Engineer: The target is a YdhG-like domain-containing protein from Actinomycetes: MAATGLRGPRRREAIVSATQFDTVKEYLDSFPDDVAEVLRQVQDRIRAAAPGADEVISYGIPTMRLEGRNLVHFAGWRHHVSIYPVPDDVSSLEPEIDRYLAGRGTLKLPLSEPMPLELIEKVAHLLVAQNTR

The starting nanobody is: EVQLVESGGGLVQAGGSLRLFCAASGFTLSEYNMAWLRQAPGKRREWVALIFGDDGRGYADSVKDRFTISRDNAKNTVSLQMNSLKPEDTAIYFCARERGNRPDLWGQGTQVTVSS

Computed backbone of the complex, before any changes:
């Protein structure tokens, strides 16, 4: 049960509610080792696309900022990794990206499958290009 | 025409609760990341809560564990349950549609006043 709010040592919300993550590293380290490893791989691919980006916590989740503007967020959840936003034009990534789209603004990437790291890097490249136009 | 309409604001005593609602018309709310923001008198508008297309949720530290953002796709609404309200929560609350990490549509706002 993924309930928010109130209690229990097993609920991740109780730990997070008392603790603010100051850095992306702290956020990543809060996950079980296997999930943290996947999230670091995602982080590395976004870094490769945006080598000048600052990494901060925004909205309670890892955020890459380029030239003072939010570029991309990524987050770990119980069963998936999310990337926000989706680039305005993803035609160069079709059809591969289609299965990961959750609405127009979110990529939902199941943890039960190999993480599509090359696709993630291409998404980040598109977001960089979109932000410099 | 597209629009967002907030409701549910009012006067409440400290420690109380309110639920805000935001109804979307002219577009499918679940296609977008949606946010609640607030603006207290004399202050800049600040982010409060965000809900993403995958139901992921983010909260400002000041409201974490007290506020809950939710989405009802059948009614095309997003809501903000606000518990354990403090005088510092007094503000106009706005619903916003997000595009590319930026709001591209705003509601008119609904006033929340928390008395001590």
């Amino acid at each position: 049960m993924a309930a928010t709010g109130l209690r229990g040592p097993r609920r991740r919300e109780a730990i997070v509610s008392a603790t603010q993550f100051d850095t992306v590293k702290e956020y990543l380290d809060s996950f079980p080792d296997d999930v943290a490893e996947v999230l670091r791989q995602v982080q590395d691919r976004i870094r490769a696309a945006a080598p000048g980006a600052d990494e901060v916590i925004s909205y309670g989740i890892p955020t890459m900022r380029l030239e003072g503007r939010n570029l991309v967020h990524f987050a770990g959840w119980r069963h998936h990794v999310s990337i926000y936003p989706v680039p305005d034009d993803v035609s160069s990534l079709e059809p591969e990206i289609d299965r990961y789209l959750a609405g127009r603004g979110t990529l939902k990437l199941p943890l039960s499958e190999p993480m599509p790291l090359e696709l993630i890097e291409k998404v980040a490249h598109l977001l960089v290009a979109q932000n410099t136009r | 025409e597209v629009q967002l309409v907030e409701s549910g604001g009012g006067l409440v005593q400290a420690g109380g609760s309110l639920r805000l609602f935001c109804a979307a018309s002219g577009f499918t709310l679940s296609e977008y990341n949606m946010a609640w923001l607030r603006q207290a008198p004399g202050k800049r508008r600040e982010w409060v809560a965000l809900i993403f297309g995958d139901d992921g949720r983010g909260y400002a530290d000041s409201v974490k564990d007290r506020f809950t953002i939710s989405r009802d796709n059948a009614k095309n609404t997003v809501s903000l349950q606000m518990n354990s309200l403090k005088p510092e929560d007094t503000a106009i609350y706005f619903c916003a549609r997000e595009r590319g990490n930026r709001p591209d549509l705003w509601g008119q706002g609904t006033q929340v006043t928390v008395s001590s």

How does it sit?

Analyst: All structures and outcomes here are computed, not measured. Numbering runs sequentially along each chain, without an antibody scheme.

In the binder's CDR1, Glu31 forms a salt bridge and a backbone hydrogen bond with target Arg104, Tyr32 rests against that arginine, and Asn33 hydrogen-bonds to target Gly105 and Thr106. In CDR2, Phe52 meets target Ile61 and Tyr84, while Asp54 hydrogen-bonds to target His80, Ser82 and Tyr84. Binder Trp47 and Leu50 lie against target Tyr59, and Asn101 in CDR3 reaches target Asn70, Leu71 and Pro85.

Engineer: With that as the baseline, how does Phe52Ile + Gly56Ala change predicted affinity?

Analyst: It falls sharply, and the candidate has no reliable pose. Isoleucine replaces the ring touching target Ile61 and Tyr84, while alanine adds a methyl where CDR2 skims target Trp77 and Tyr84. Either could spoil the fit.

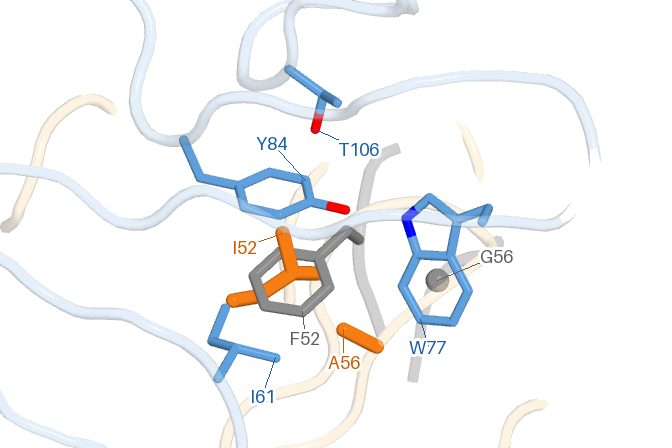
Phe52Ile + Gly56Ala near target Ile61, Trp77 and Tyr84, with old side chains gray, new ones orange and target residues blue. Only one of the repeated predictions is pictured each time, with dashes for its possible hydrogen bonds; the discussion ignores those that don't recur across predictions.

Engineer: Is Gly100Thr likely to strengthen binding?

Analyst: No, it is predicted to be about neutral. This CDR3 glycine grazes target Pro85, whereas threonine sits against it and hydrogen-bonds to target Asp88 and Gln130. Lost flexibility or the cost of shedding water may offset those gains. The baseline stays.

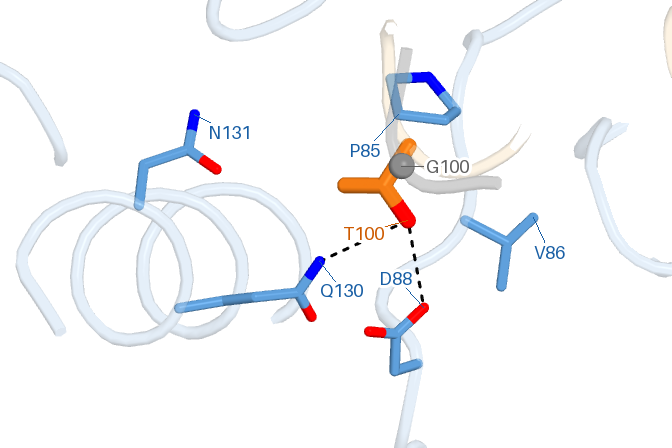
Gly100Thr near target Pro85, Asp88 and Gln130.

Engineer: Would Glu31Asp + Asn33Asp bind better or worse than the baseline?

Analyst: Far worse, by prediction, with no dependable placement. The pair shortens the side chain reaching target Arg104 and puts a charge beside target Gly105 and Thr106. Aspartate lacks asparagine's hydrogen-bond donor, which may matter, but this candidate cannot separate the effects.

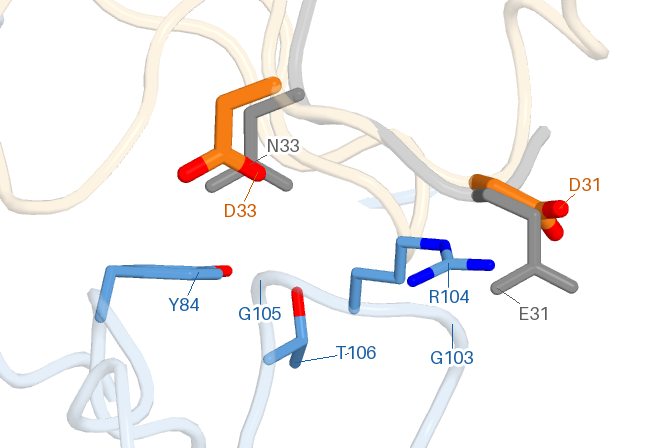
Glu31Asp + Asn33Asp near target Arg104, Gly105 and Thr106.

Engineer: What happens to predicted affinity with Leu50Asp?

Analyst: It drops steeply, and no convincing complex emerges. Leucine in CDR2 offers a nonpolar surface to target Tyr59, and burying a carboxylate there is probably costly.

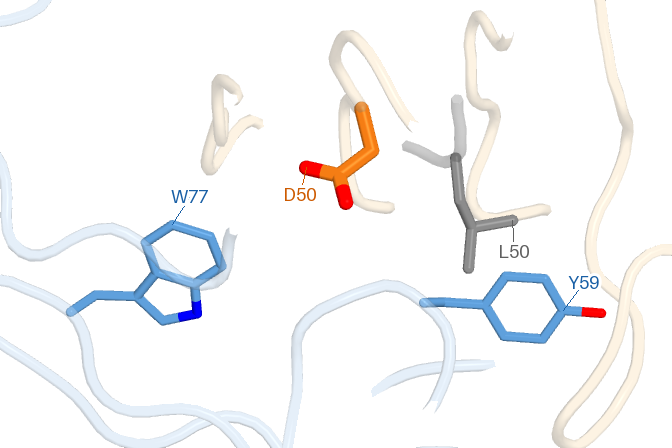
Leu50Asp near target Tyr59 and Trp77.

Engineer: Is Gly58Asp likely to help?

Analyst: No, predicted binding is much weaker, and the pose is uncertain. This CDR2 glycine only brushes target Tyr59, but there may be no room for a charged side chain.

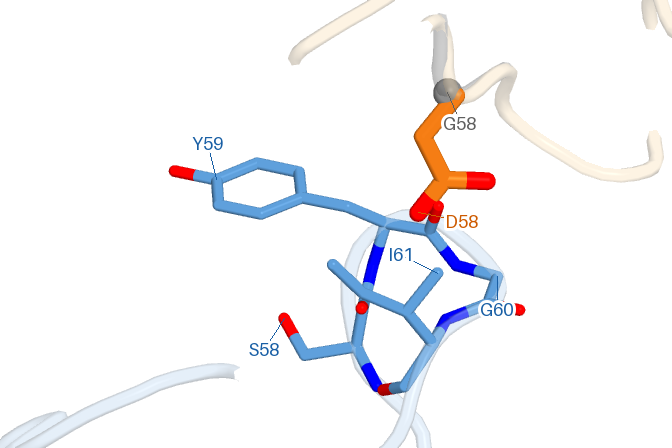
Gly58Asp laid onto the earlier design's pose, near target Tyr59, Gly60 and Ile61.

Engineer: Would Glu31Gly + Arg57Lys do better or worse?

Analyst: Much worse, in the predictions. Glycine makes backbone hydrogen bonds with target Arg104 and Gly105 but gives up the salt bridge. Lysine in CDR2 just grazes target Trp77, as arginine does. The missing salt bridge is a plausible cause, though neither substitution is isolated.

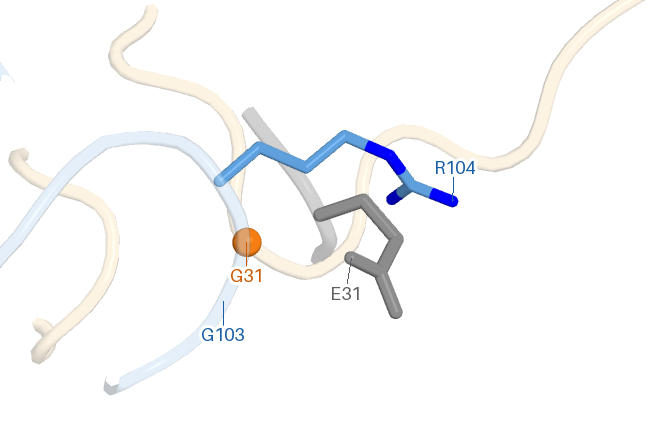
Glu31Gly near target Gly103 and Arg104.

Engineer: Describe the effect of Glu31Asp alone.

Analyst: Predicted affinity falls. Aspartate keeps the backbone bond and touches target Arg104, but the salt bridge disappears, probably because its reach is shorter in this pose. Target Tyr84 also loses contact with binder Asp54 and meets binder Asn33 and Glu98 instead. The starting design remains the baseline.

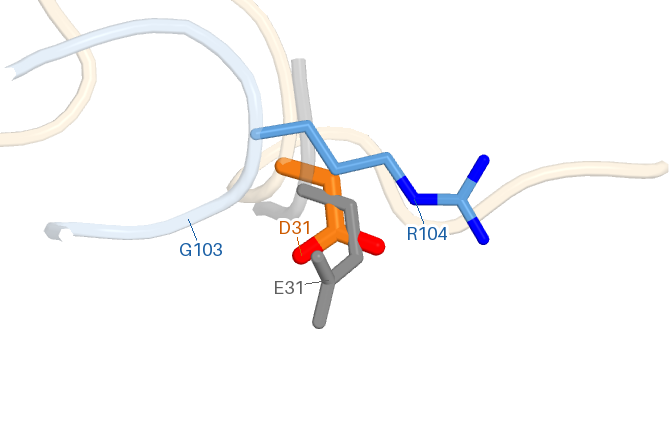
Glu31Asp near target Gly103 and Arg104.

Engineer: Is Gly53Thr likely to strengthen binding?

Analyst: Yes, predicted binding improves. Glycine offers only a backbone hydrogen bond to target Thr106. Threonine hydrogen-bonds to the backbones of target Ala102 and Thr106 and to the latter's side chain, and it touches target Gly105. Its hydroxyl seems well suited to this loop's exposed polar groups. Binder Asn33 loses its bond to target Thr106, while binder Asn101 settles against target Leu71. This becomes the baseline.

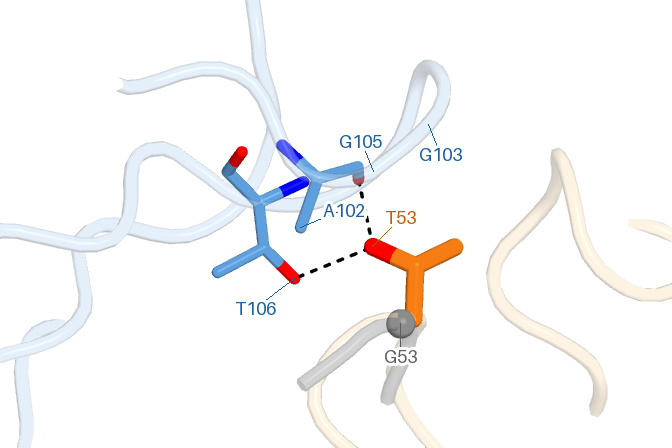
Gly53Thr near target Ala102, Gly105 and Thr106.

Engineer: Would Phe52Leu bind better or worse than that?

Analyst: Better, by prediction, so it is carried forward. Leucine keeps contact with target Tyr84 and trades target Ile61 for Thr106 as the pose shifts. Binder Leu50 moves from target Tyr59 to Tyr84, and binder Thr53 from target Gly105 to Ala102. Binder Asn33 regains its bond to target Thr106, although binder Asp54 loses its bond to target Tyr84.

The smaller side chain may let CDR2 settle more comfortably. Shape could matter too, since isoleucine, which branches nearer the backbone, fares badly when paired with Gly56Ala.

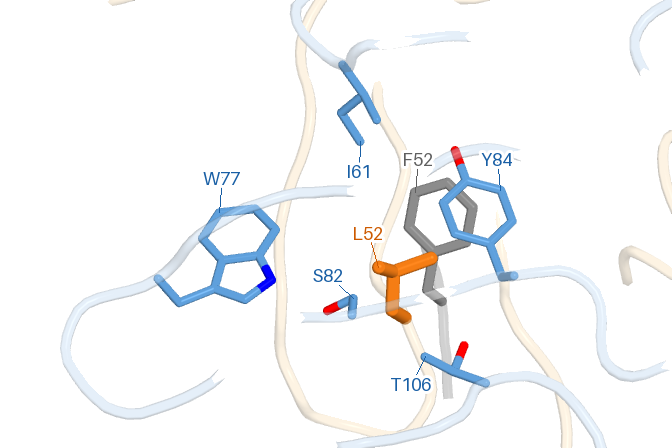
Phe52Leu near target Ile61, Tyr84 and Thr106.

Engineer: How does predicted affinity respond to Glu98Leu + Asp104Gly?

Analyst: It rises, and both substitutions join the baseline. Neither CDR3 position contacts the target consistently, before or after, so the effect looks indirect. Binder Asn101 gains contact with target His73, and binder Arg99 no longer sits near the similarly charged target Arg104. The loop may rearrange and relieve repulsion, but neither substitution can take sole credit.

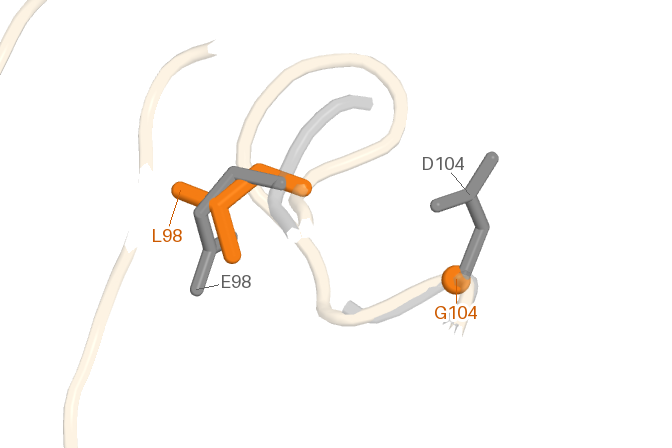
Glu98Leu + Asp104Gly, with no target residue close enough to be drawn.

Engineer: Is Asp54Thr likely to tighten binding?

Analyst: No, it is predicted to weaken it greatly. Threonine still touches target His80, Thr106 and Lys108 and bonds to target Ser82, but the hydrogen bond to His80 goes. Binder Asn101 also loses target His73. A carboxylate probably suits this histidine and lysine patch better than a neutral hydroxyl.

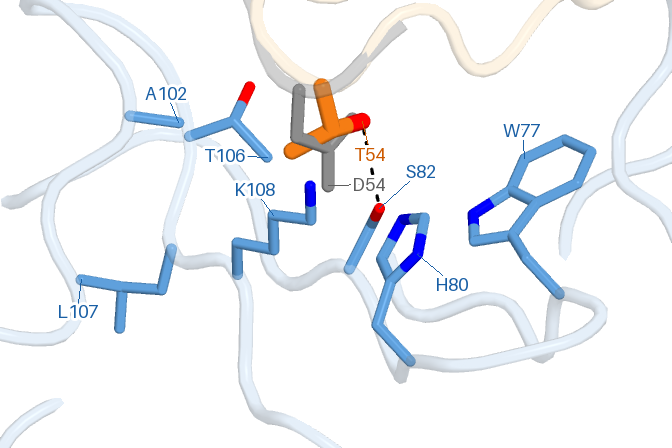
Asp54Thr near target His80, Ser82 and Lys108.

Engineer: How would Gly56Asp compare with the baseline?

Analyst: Its predicted binding is far worse, with no trustworthy pose. Glycine lightly touches target Trp77. Aspartate here and alanine in the earlier pair both fare badly, suggesting that this turn needs glycine's small size or backbone freedom.

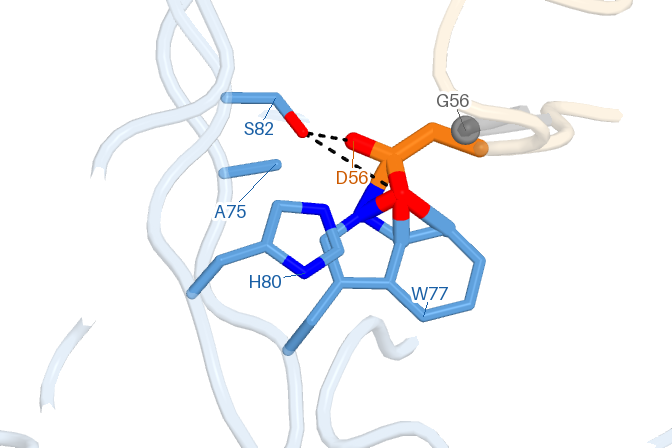
Gly56Asp near target Trp77, His80 and Ser82.

Engineer: What does Tyr32Met + Leu50Asn do to predicted affinity?

Analyst: It falls a long way, and the binder's placement is unresolved. The pair removes the ring against target Arg104 and puts a polar amide where leucine meets target Tyr84. That echoes Leu50Asp, although either substitution could be responsible here.

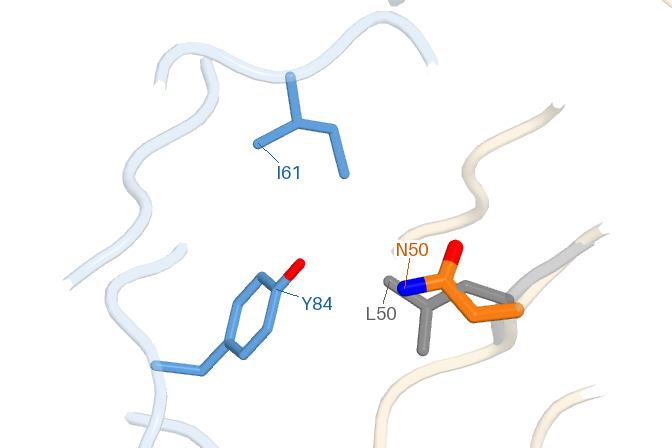
Leu50Asn laid onto the earlier design's pose, near target Ile61 and Tyr84.

Engineer: Is Gly58Asp likely to help on the current baseline?

Analyst: No, predicted binding is again much weaker, without a reliable pose. Glycine now skims target Tyr59 and Ile61. The same result in both backgrounds suggests that this largely nonpolar spot tolerates the added bulk or charge poorly.

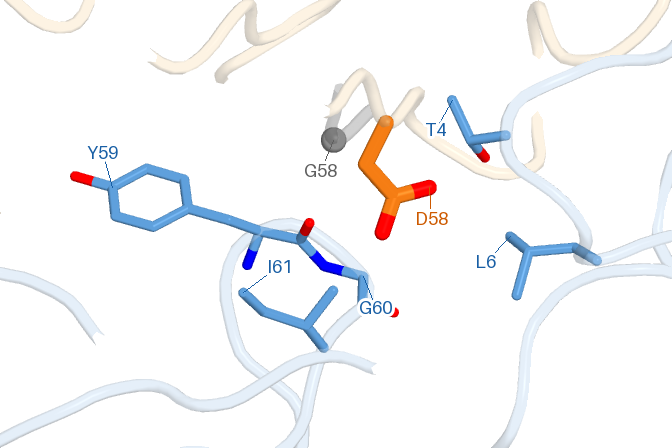
Gly58Asp near target Tyr59, Gly60 and Ile61.

Engineer: Would the reversal Leu52Phe bind better or worse?

Analyst: Worse, by prediction. The ring returns to target Ile61 and leaves Thr106. Binder Asp54 recovers target Tyr84, and binder Asn101 bonds to target Leu71. However, binder Asn33 loses its bond to target Thr106, and binder Leu50 and Thr53 lose their packing against target Tyr84 and Ala102, respectively. The arrangement around leucine appears to be worth more, and leucine stays.

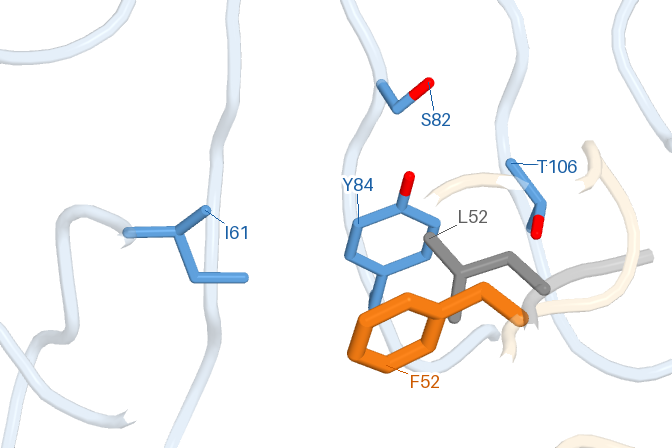
Leu52Phe near target Ile61, Tyr84 and Thr106.

Engineer: Describe the effect of Glu31Asp on this baseline.

Analyst: Predicted affinity holds about steady. Both residues touch target Arg104 and bond to its backbone, and binder Lys64 gains a hydrogen bond to target Thr19. Glutamate has no salt bridge to lose here, which may explain why shortening it costs less than in the starting design. The baseline keeps glutamate.

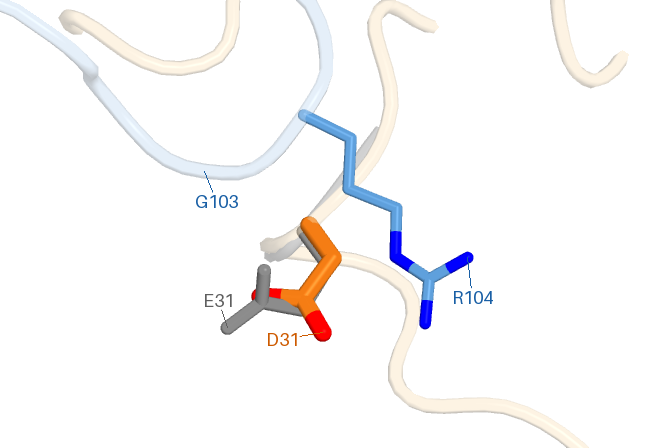
Glu31Asp beside target Gly103 and Arg104.

Engineer: Is Glu31Pro + Thr53Val likely to strengthen binding?

Analyst: No, a large loss is predicted, and no pose is convincing. Proline restricts the backbone and removes its amide hydrogen where CDR1 pairs with target Arg104. Valine resembles threonine in shape but has no hydroxyl to offer target Ala102 and Thr106. Either change could undo the hold on that loop.

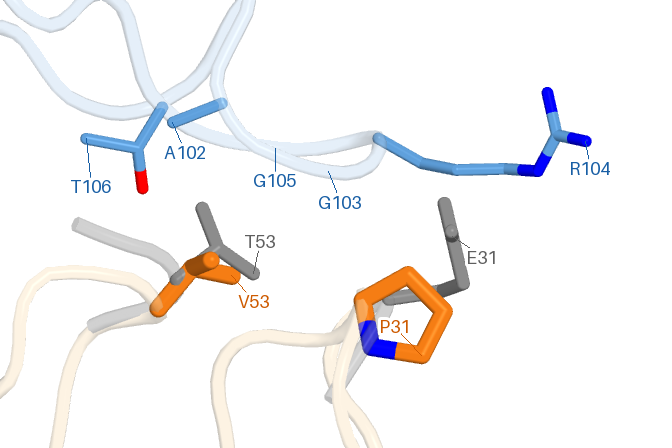
Glu31Pro + Thr53Val near target Ala102, Arg104 and Thr106.

Engineer: Which design is best overall?

Analyst: The one carrying Phe52Leu + Gly53Thr + Glu98Leu + Asp104Gly. It is predicted to bind far better than the start, with a confidently modelled interface.

Its sequence is: EVQLVESGGGLVQAGGSLRLFCAASGFTLSEYNMAWLRQAPGKRREWVALILTDDGRGYADSVKDRFTISRDNAKNTVSLQMNSLKPEDTAIYFCARLRGNRPGLWGQGTQVTVSS

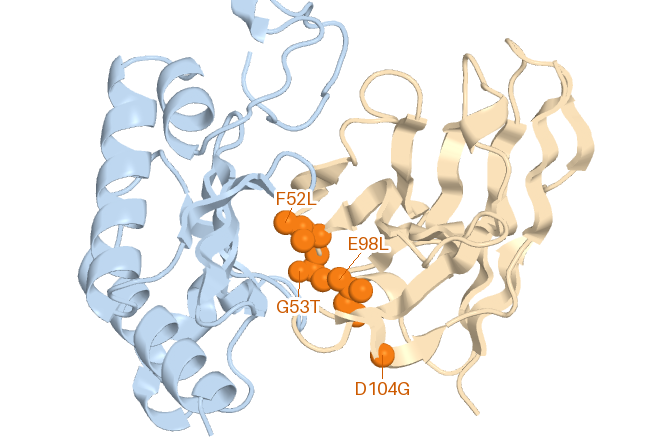
The whole final complex, with the target pale blue, the binder pale orange and side chains that differ from the start as orange spheres.

Engineer: What does this target want from a binder?

Analyst: The predictions favor a closely fitted CDR2. Nonpolar Leu50 and Leu52 cover target Tyr84, Thr53 offers a hydroxyl to target Ala102 and Thr106, and Asp54 places a carboxylate by target His80, Ser82 and Lys108.

In CDR1, they favor keeping the hold on target Arg104 through Thr106, with an acidic residue at binder position 31, the ring of Tyr32 and the amide of Asn33, though the last two are changed only in pairs. In CDR3, Asn101 meets target Asn70, His73, Tyr84 and Pro85, and binder Leu98 with Gly104 appears to help indirectly. Binder Trp47, Tyr59 and Ala60 contact the target's own Tyr59, while binder Asp61 and Lys64 reach target Gln20 and Thr19, though no substitution tests these positions.

The predictions argue against polar replacements at binder position 50, phenylalanine at 52 and threonine at 54. They also favor leaving binder Gly56 and Gly58 alone, because a light contact need not mean there is room for a side chain.